# Reshaping a helical minibinder for a transglycosylase-like protein

The target, a soluble lytic murein transglycosylase-like protein from Burkholderiales (possibly one domain of it): MNRISLIAFSGAIATAAAHAQPALNARPETVHTPNTCLLQAASYHGVNPLILRAIVYHESRDNPNLVLRNTNGTEDLGLAGLNTVHLAELARYGIRREQLLDGCVNMYVAAWHLRKQVSQYGNTWTAVGSYHSKTPVHRDRYAKQIYDVLLAWRAVP

The starting binder, 65 residues long: MLSEEVSKKMDRRVEINKKLEENKKAGPENAKYSKEEVKKLRKEADKLKKEVDEKEYEALEKLYI

Structure prediction before any mutation:
């Protein structure tokens, strides 16, 4: 339950990498994509990295600068489409609106938000849908959208 | 079946939730579904929720390397 889940990029617990690996030749992902922040954020908050990856793809198509204005005056920001309704809570951790346009910060906040749903509902599609909305029709539609992204990636059996 | 069956069950849940929301918005005088039909729809949605959530849990565990 805590509040202390610092979004601290330099303070994240690094997974211990084995040092016997030929790392430079075996790291095509470091050449093609900045997945390091996504994996670190998912590990830090204890959420499934493929679910987080699908949320980012679904929300922004990997555009960290995305800003969508909603009819109720709120905005959806950055890689994971984080709504500005969360800014009041995020202010306690020193996170402001403009920081949500930073891809790494956005992914850490998204993982934190998803973790809260998983803590409430378990590792379930209900938790995934609740990332977007608690209203059943919107919640379940969102879960279907994320499932379909994973299905297209052949990431579900 | 696996992933296609899950997808169809998710679609049915969305359809049920849409029906229930439209019925609620219409109010009692204009409701399309009786109280008994609403109970049946909710029972079906709850069953589908359990089936889908059990399936998702297994698949996600297999996706970790």
């Amino acid at each position: 339950m805590n509040r202390i889940s610092l979004i601290a990029f330099s303070g994240a617990i690094a997974t211990a990498a084995a040092h016997a690996q030929p790392a430079l030749n075996a790291r095509p992902e470091t050449v093609h994509t900045p997945n390091t922040c996504l994996l670190q954020a998912a590990s830090y908050h204890g959420v499934n990295p493929l679910i987080l990856r699908a949320i980012v793809y679904h929300e922004s198509r990997d555009n960290p600068n995305l800003v969508l204005r909603n009819t109720n005056g709120t905005e959806d920001l950055g890689l994971a489409g984080l709504n500005t309704v969360h800014l009041a809570e995020l202010a306690r951790y020193g996170i402001r609106r403009e920081q949500l346009l930073d891809g790494c910060v956005n992914m850490y906040v998204a993982a934190w938000h998803l973790r809260k749903q998983v803590s409430q509902y378990g590792n379930t599609w209900t938790a995934v849908g609740s990332y977007h909305s608690k209203t059943p029709v919107h919640r379940d539609r969102y879960a279907k959208q994320i499932y379909d992204v994973l299905l297209a990636w052949r990431a579900v059996p | 079946m696996l992933s296609e069956e899950v997808s169809k069950k998710m679609d049915r849940r969305v359809e049920i939730n849409k029906k229930l929301e439209e019925n609620k918005k219409a109010g009692p005088e204009n409701a399309k579904y009786s109280k008994e039909e609403v109970k049946k729809l909710r029972k079906e949605a709850d069953k589908l929720k359990k089936e889908v959530d059990e399936k998702e849990y297994e698949a996600l565990e297999k996706l970790y390397i």

The binder's first helix lies along the target's Pro136 to Tyr147, a stretch mixing hydrophobic and charged side chains. Its second helix covers target Asn123 to Thr126 and reaches Ile51 and the C-terminal tail. Every structure and binding outcome here is computed, not measured. Each design is compared with the reference, the best design up to that point.

## Asn17Asp

Does Asn17Asp send binding up, down or nowhere?

Prediction: Far up.

In the first helix, Asn17 hydrogen-bonds to target Asp140 and the Pro136 backbone. Aspartate loses those bonds and brings like charges together, while still touching target Pro136 and Val137. Binder Lys18 now reaches target Val137, but binder Asp53 loses its bonds to Thr126. These contacts do not explain the gain. This design becomes the reference.

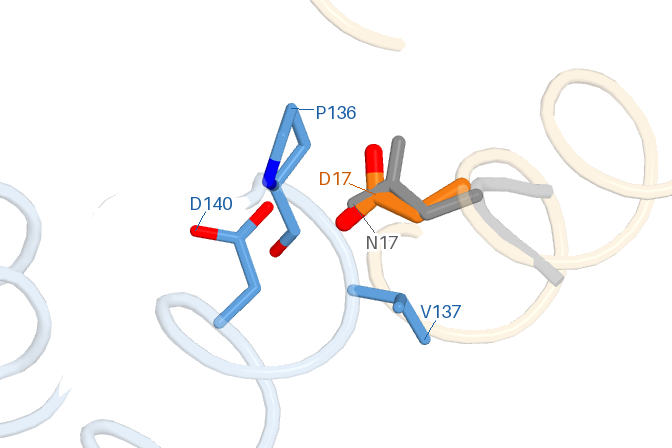
Asn17Asp beside Pro136, Val137 and Asp140, with the old side chain gray, the new one orange and target residues blue. The close-ups each come from a single predicted structure, whose polar contacts are dashed; a bond that most other predictions lack is treated as absent in the text.

## Lys49Gln and Leu60Ile

Where does this second-helix pair land relative to the reference?

Prediction: Below it.

Gln49 forms a hydrogen bond to target Thr126, which lysine only grazes. Ile60 trades target Ile51 for Trp125 and Val156. Isoleucine branches near the backbone and may fit less comfortably, but either replacement could be responsible.

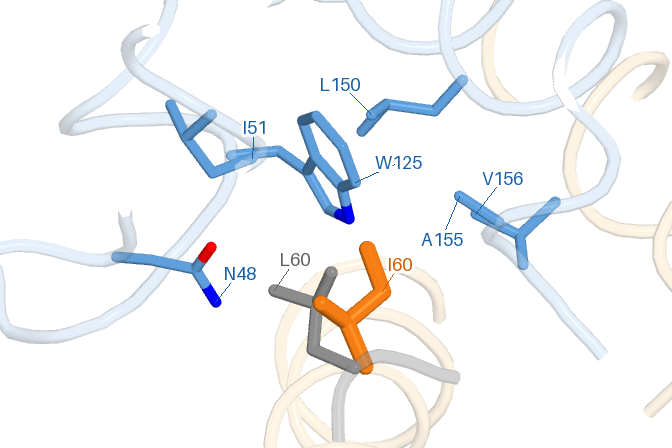
Leu60Ile among target Ile51, Trp125, Leu150 and Val156.

## Met10Gly and Lys18Arg

Is this first-helix pair affinity-enhancing, affinity-reducing or neutral?

Prediction: Strongly affinity-reducing.

No reliable binding arrangement emerges. In the reference, Met10 nestles against target Trp125, Lys144 and Tyr147. Glycine removes that hydrophobic filling and tends to loosen helices, a plausible cause, though Arg18 is not tested separately.

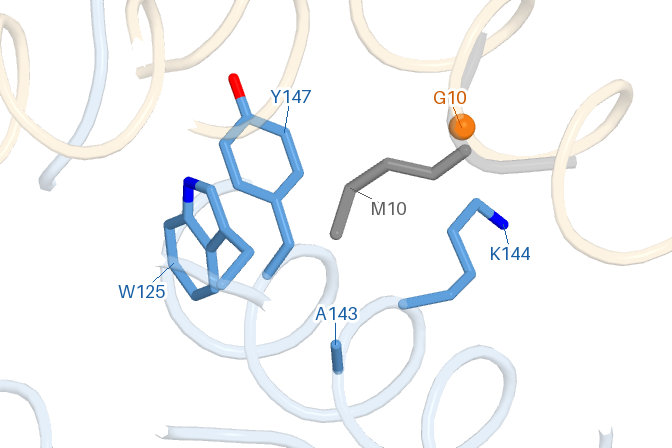
Met10Gly near target Trp125, Lys144 and Tyr147, overlaid on the earlier pose.

## Ser3Trp

Is Ser3Trp likely to make the binder stickier?

Prediction: No, likely far less sticky.

Ser3, early in the first helix, hydrogen-bonds to the backbone of target Pro157. With tryptophan, the binder's placement becomes uncertain, perhaps because the large ring has too little room.

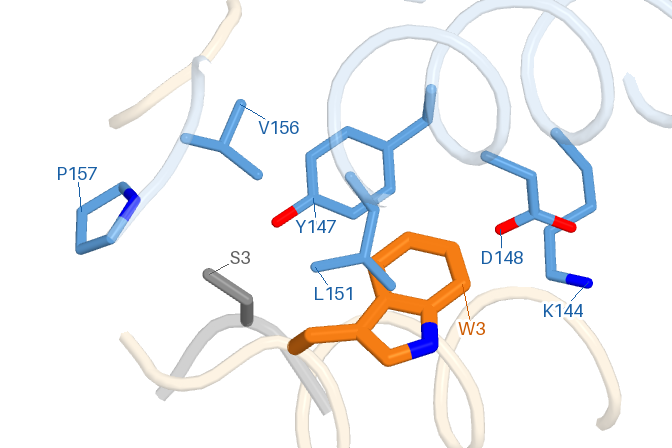
Ser3Trp near target Tyr147, Leu151 and Pro157, overlaid on the earlier pose.

## Arg13Lys and Asp17Gly

How does binding fare with these first-helix replacements?

Prediction: Greatly impaired.

Lys13 preserves arginine's salt bridge to target Asp140 but lacks its hydrogen bond to Thr126. Gly17 leaves target Pro136 and only brushes Val137, and binder Lys18 loses Val137 too. The salt bridge alone seems insufficient, although the two effects cannot be separated.

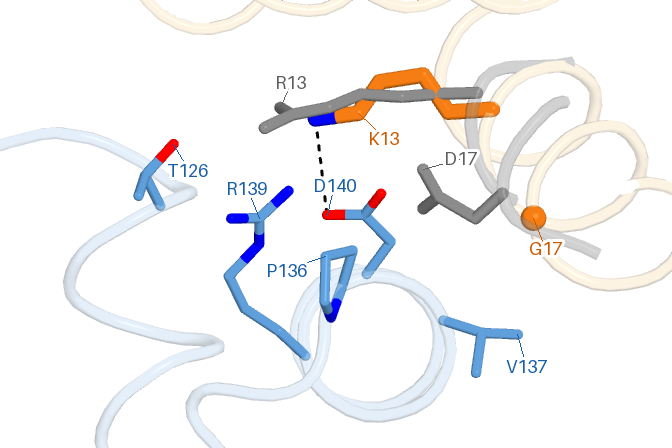
Arg13Lys and Asp17Gly with target Thr126, Pro136, Val137 and Asp140.

## Tyr57Trp

Up, down or flat: what does Tyr57Trp do to binding?

Prediction: Up.

In the second helix, Tyr57 rests against target Asn123. The broader tryptophan ring also covers Thr124, probably burying more of this loop. At the far end, binder Ser3 loses its bond to target Pro157, while binder Leu2 settles against Tyr147, Leu150 and Leu151. Trp57 is carried forward.

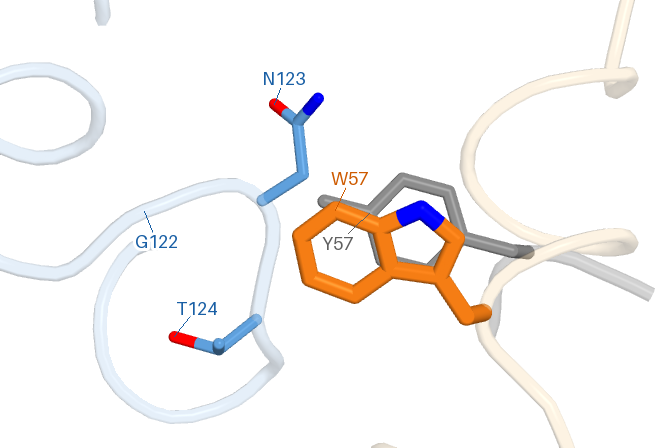
Tyr57Trp beside target Gly122, Asn123 and Thr124.

## Asp53Gln

Where does Asp53Gln stand against the reference?

Prediction: Below it.

Asp53, in the second helix, touches target Thr124 and hydrogen-bonds to the Trp125 backbone. Glutamine keeps only the Thr124 contact. A short, negatively charged side chain is probably better placed to accept a bond from that backbone NH.

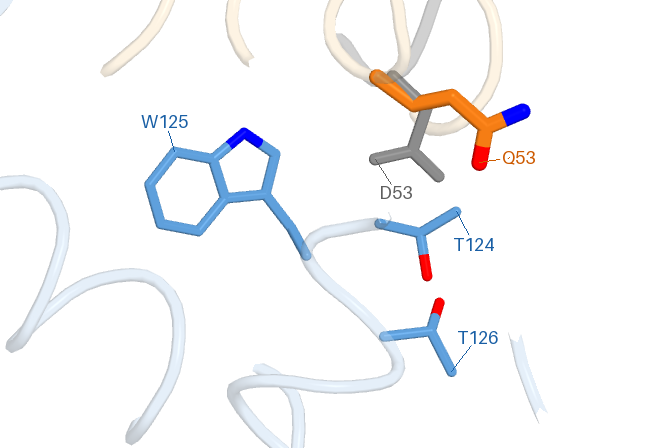
Asp53Gln facing target Thr124, Trp125 and Thr126.

## Leu2Tyr

Does Leu2Tyr enhance affinity, reduce it or leave it alone?

Prediction: It reduces affinity.

Leu2, at the start of the first helix, lies against target Tyr147, Leu150, Leu151 and Arg154. Tyrosine finds no lasting contact, suggesting that this largely hydrophobic patch accommodates leucine more readily than a rigid, hydroxyl-bearing ring.

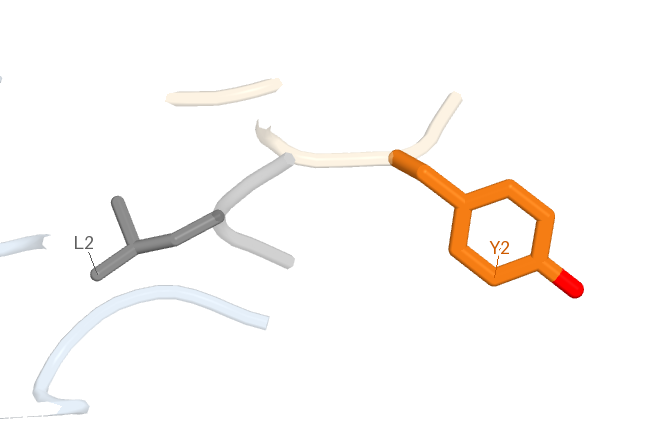
Leu2Tyr, with the old binder overlaid on the new pose and no target residue near enough to draw.

## Met1Asn and Ile65Leu

Are these replacements at the binder's ends likely to make it stickier?

Prediction: No, likely less sticky.

Met1 skims target Tyr147 and Arg154, whereas Asn1 has no persistent partner. Neither residue at position 65 holds on to the target. Binder Leu2 also slips off its patch, which may contribute, but the contacts give no clear explanation.

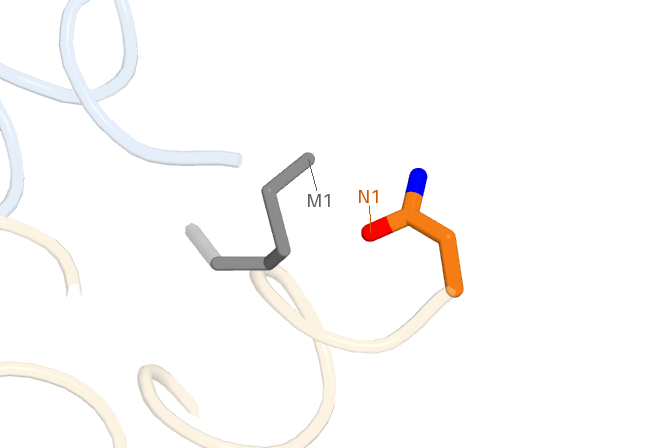
Met1Asn, with the old binder overlaid on the new pose and no target residue within drawing range.

## Leu2Gly and Val14Lys

What is the binding outcome of this first-helix pair?

Prediction: Severely impaired binding.

The complex cannot be modelled with confidence. Glycine removes the hydrophobic side chain at position 2. Val14 sits against target Asp140 and Arg141, and lysine there would bring positive charge near Arg141 and Lys144. Either could do the damage.

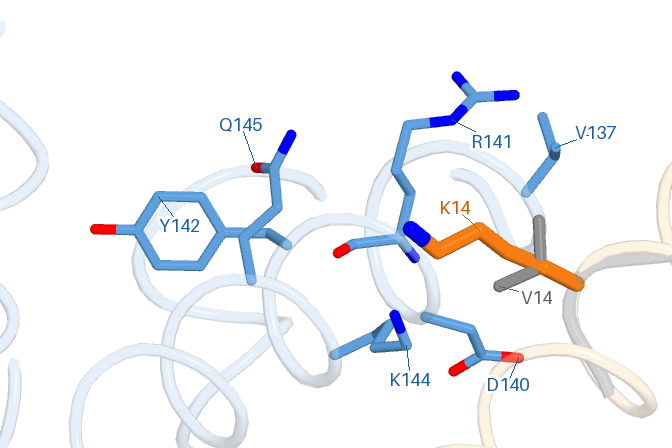
Val14Lys near target Asp140, Arg141 and Lys144, overlaid on the earlier pose.

## Asp11Leu and Glu61Gln

Does binding go up, go down or stay flat with this pair?

Prediction: Far down.

Asp11, in the first helix, loses its salt bridge to target Lys144. Glu61, in the second, loses its hydrogen bond to target Asn123. The binder docks differently, with Leu11 against target Asn35, Leu38, Leu39 and Arg53. One or both acids may help specify the original orientation.

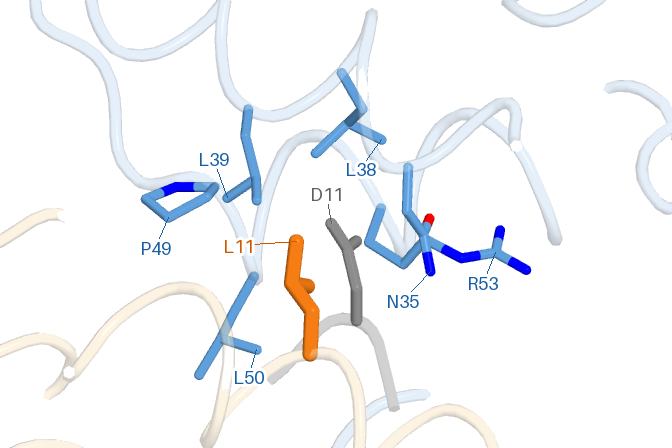
Asp11Leu near target Asn35, Leu38, Leu39 and Arg53, with the old binder overlaid on the new pose.

## Ser7Thr

Where does Ser7Thr fall relative to the reference?

Prediction: Below it.

In the first helix, Ser7 touches target Tyr147 and hydrogen-bonds to Asp148. Threonine gives up both for contact with Lys144. It still has a hydroxyl, but its extra methyl may prevent the same geometry.

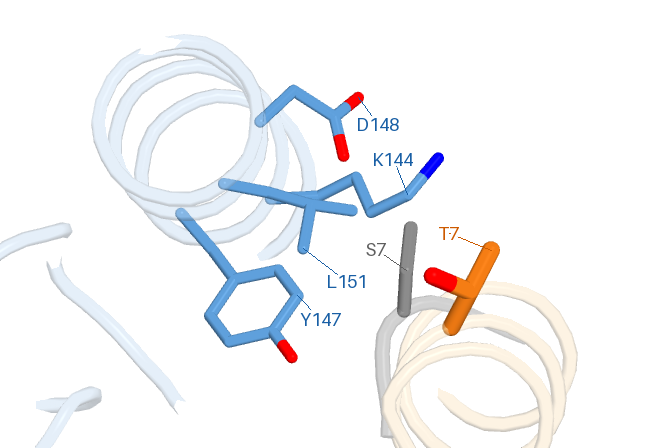
Ser7Thr among target Lys144, Tyr147, Asp148 and Leu151.

## Lys18Leu

Is Lys18Leu affinity-enhancing, affinity-reducing or neutral?

Prediction: Strongly affinity-reducing.

Lys18, in the first helix, leans on target Val137 near the similarly charged Arg141. Leucine might seem a better match, yet it yields no dependable docking. The contacts do not say why.

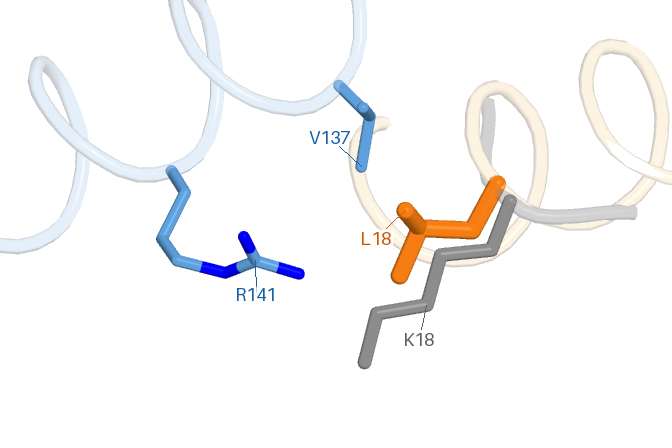
Lys18Leu near target Val137 and Arg141, overlaid on the earlier pose.

## Val52Phe

Should Val52Phe make the binder stickier?

Prediction: No, likely much less sticky.

Val52, in the second helix, fits against target Trp125. With phenylalanine, no trustworthy complex emerges. The ring may be too large for this space, despite its suitable hydrophobic chemistry.

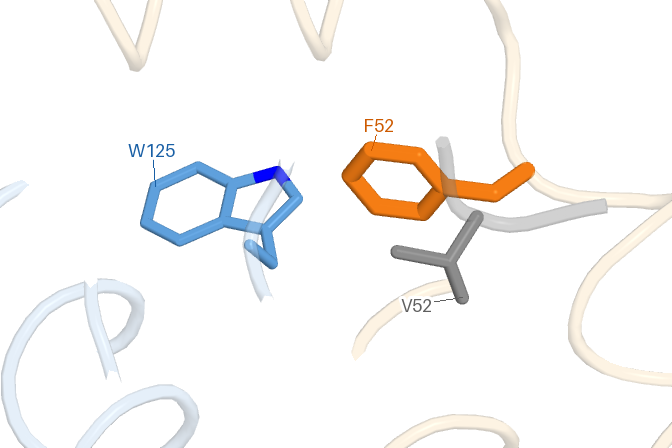
Val52Phe beside target Trp125, overlaid on the earlier pose.

## Val14Ile and Glu56Ala

How does binding respond to this pair, one in each helix?

Prediction: It improves.

Ile14 keeps target Asp140 and Arg141 and also reaches Lys144. Ala56 sits snugly against target Trp125, which glutamate only grazes. Extra nonpolar surface at 14 and less charge beside the ring could each help, so credit stays with the pair.

Binder Ser3, Ala59 and Leu60 also gain target Leu151, Pro157 and Val156, respectively. Binder Leu2 leaves its patch, so that contact appears dispensable. Both replacements enter the reference.

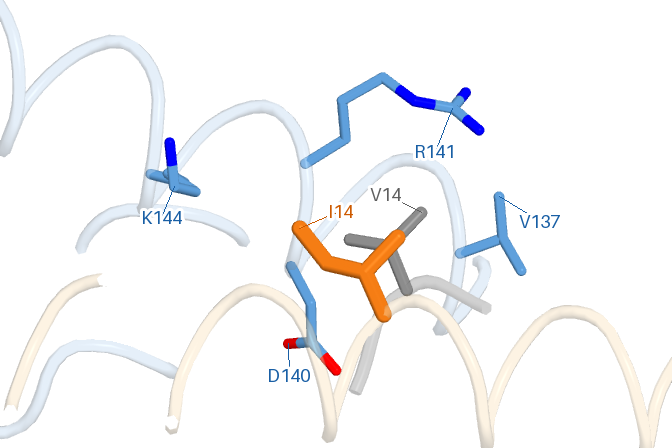
Val14Ile beside target Val137, Asp140, Arg141 and Lys144.

## Leu63Lys

Up, down or flat for Leu63Lys?

Prediction: About flat.

Leu63, late in the second helix, rests on target Ala155, while lysine makes only glancing contact. This peripheral position probably contributes little. The reference keeps leucine.

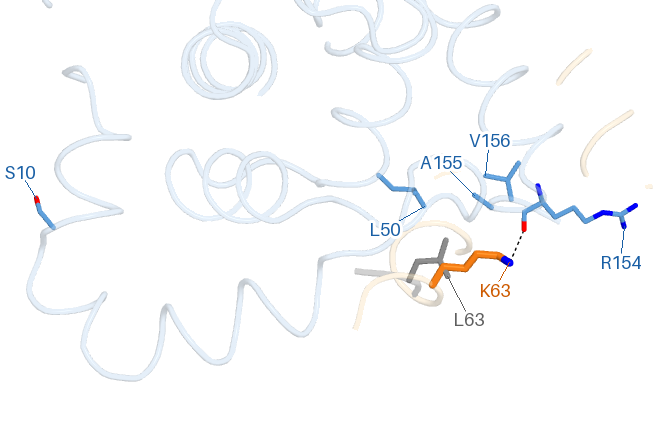
Leu63Lys near target Arg154, Ala155 and Val156.

## The resulting design

The best design carries Val14Ile, Asn17Asp, Glu56Ala and Tyr57Trp. It is predicted to bind far better than the starting binder, with a confidently modelled interface.

Its sequence: MLSEEVSKKMDRRIEIDKKLEENKKAGPENAKYSKEEVKKLRKEADKLKKEVDEKAWEALEKLYI

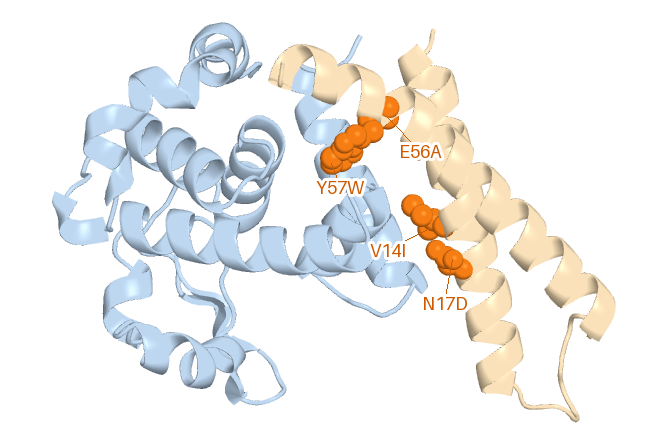
The whole final complex, with the target pale blue, the binder pale orange and side chains that differ from the start as orange spheres.

## What this target wants

The predictions favor close-fitting nonpolar side chains around target Trp125, supplied by binder Met10, Val52, Ala56, Trp57 and Leu60. Tryptophan at 57 extends over the target's Asn123 and Thr124 and, in the final model, reaches Ile51 and Val128. Isoleucine at 14 adds nonpolar contact, although it and Ala56 are supported only as a pair.

For polar contacts, they favor binder Ser7 facing target Asp148, and binder Asp53 facing the Trp125 backbone. Binder Asp17 and Lys18 are preferred beside target Val137, despite nearby like charges. Binder Asp11 and Arg13 form salt bridges to target Lys144 and Asp140 and seem worth keeping, though neither is replaced alone.

The predictions argue against large rings at binder positions 2, 3 and 52, threonine at 7, glutamine at 53 and leucine at 18. Designs with glycine at 2, 10 or 17, or lysine at 14, also fare poorly, always alongside another replacement. Position 63 appears more forgiving, accepting lysine with little predicted change.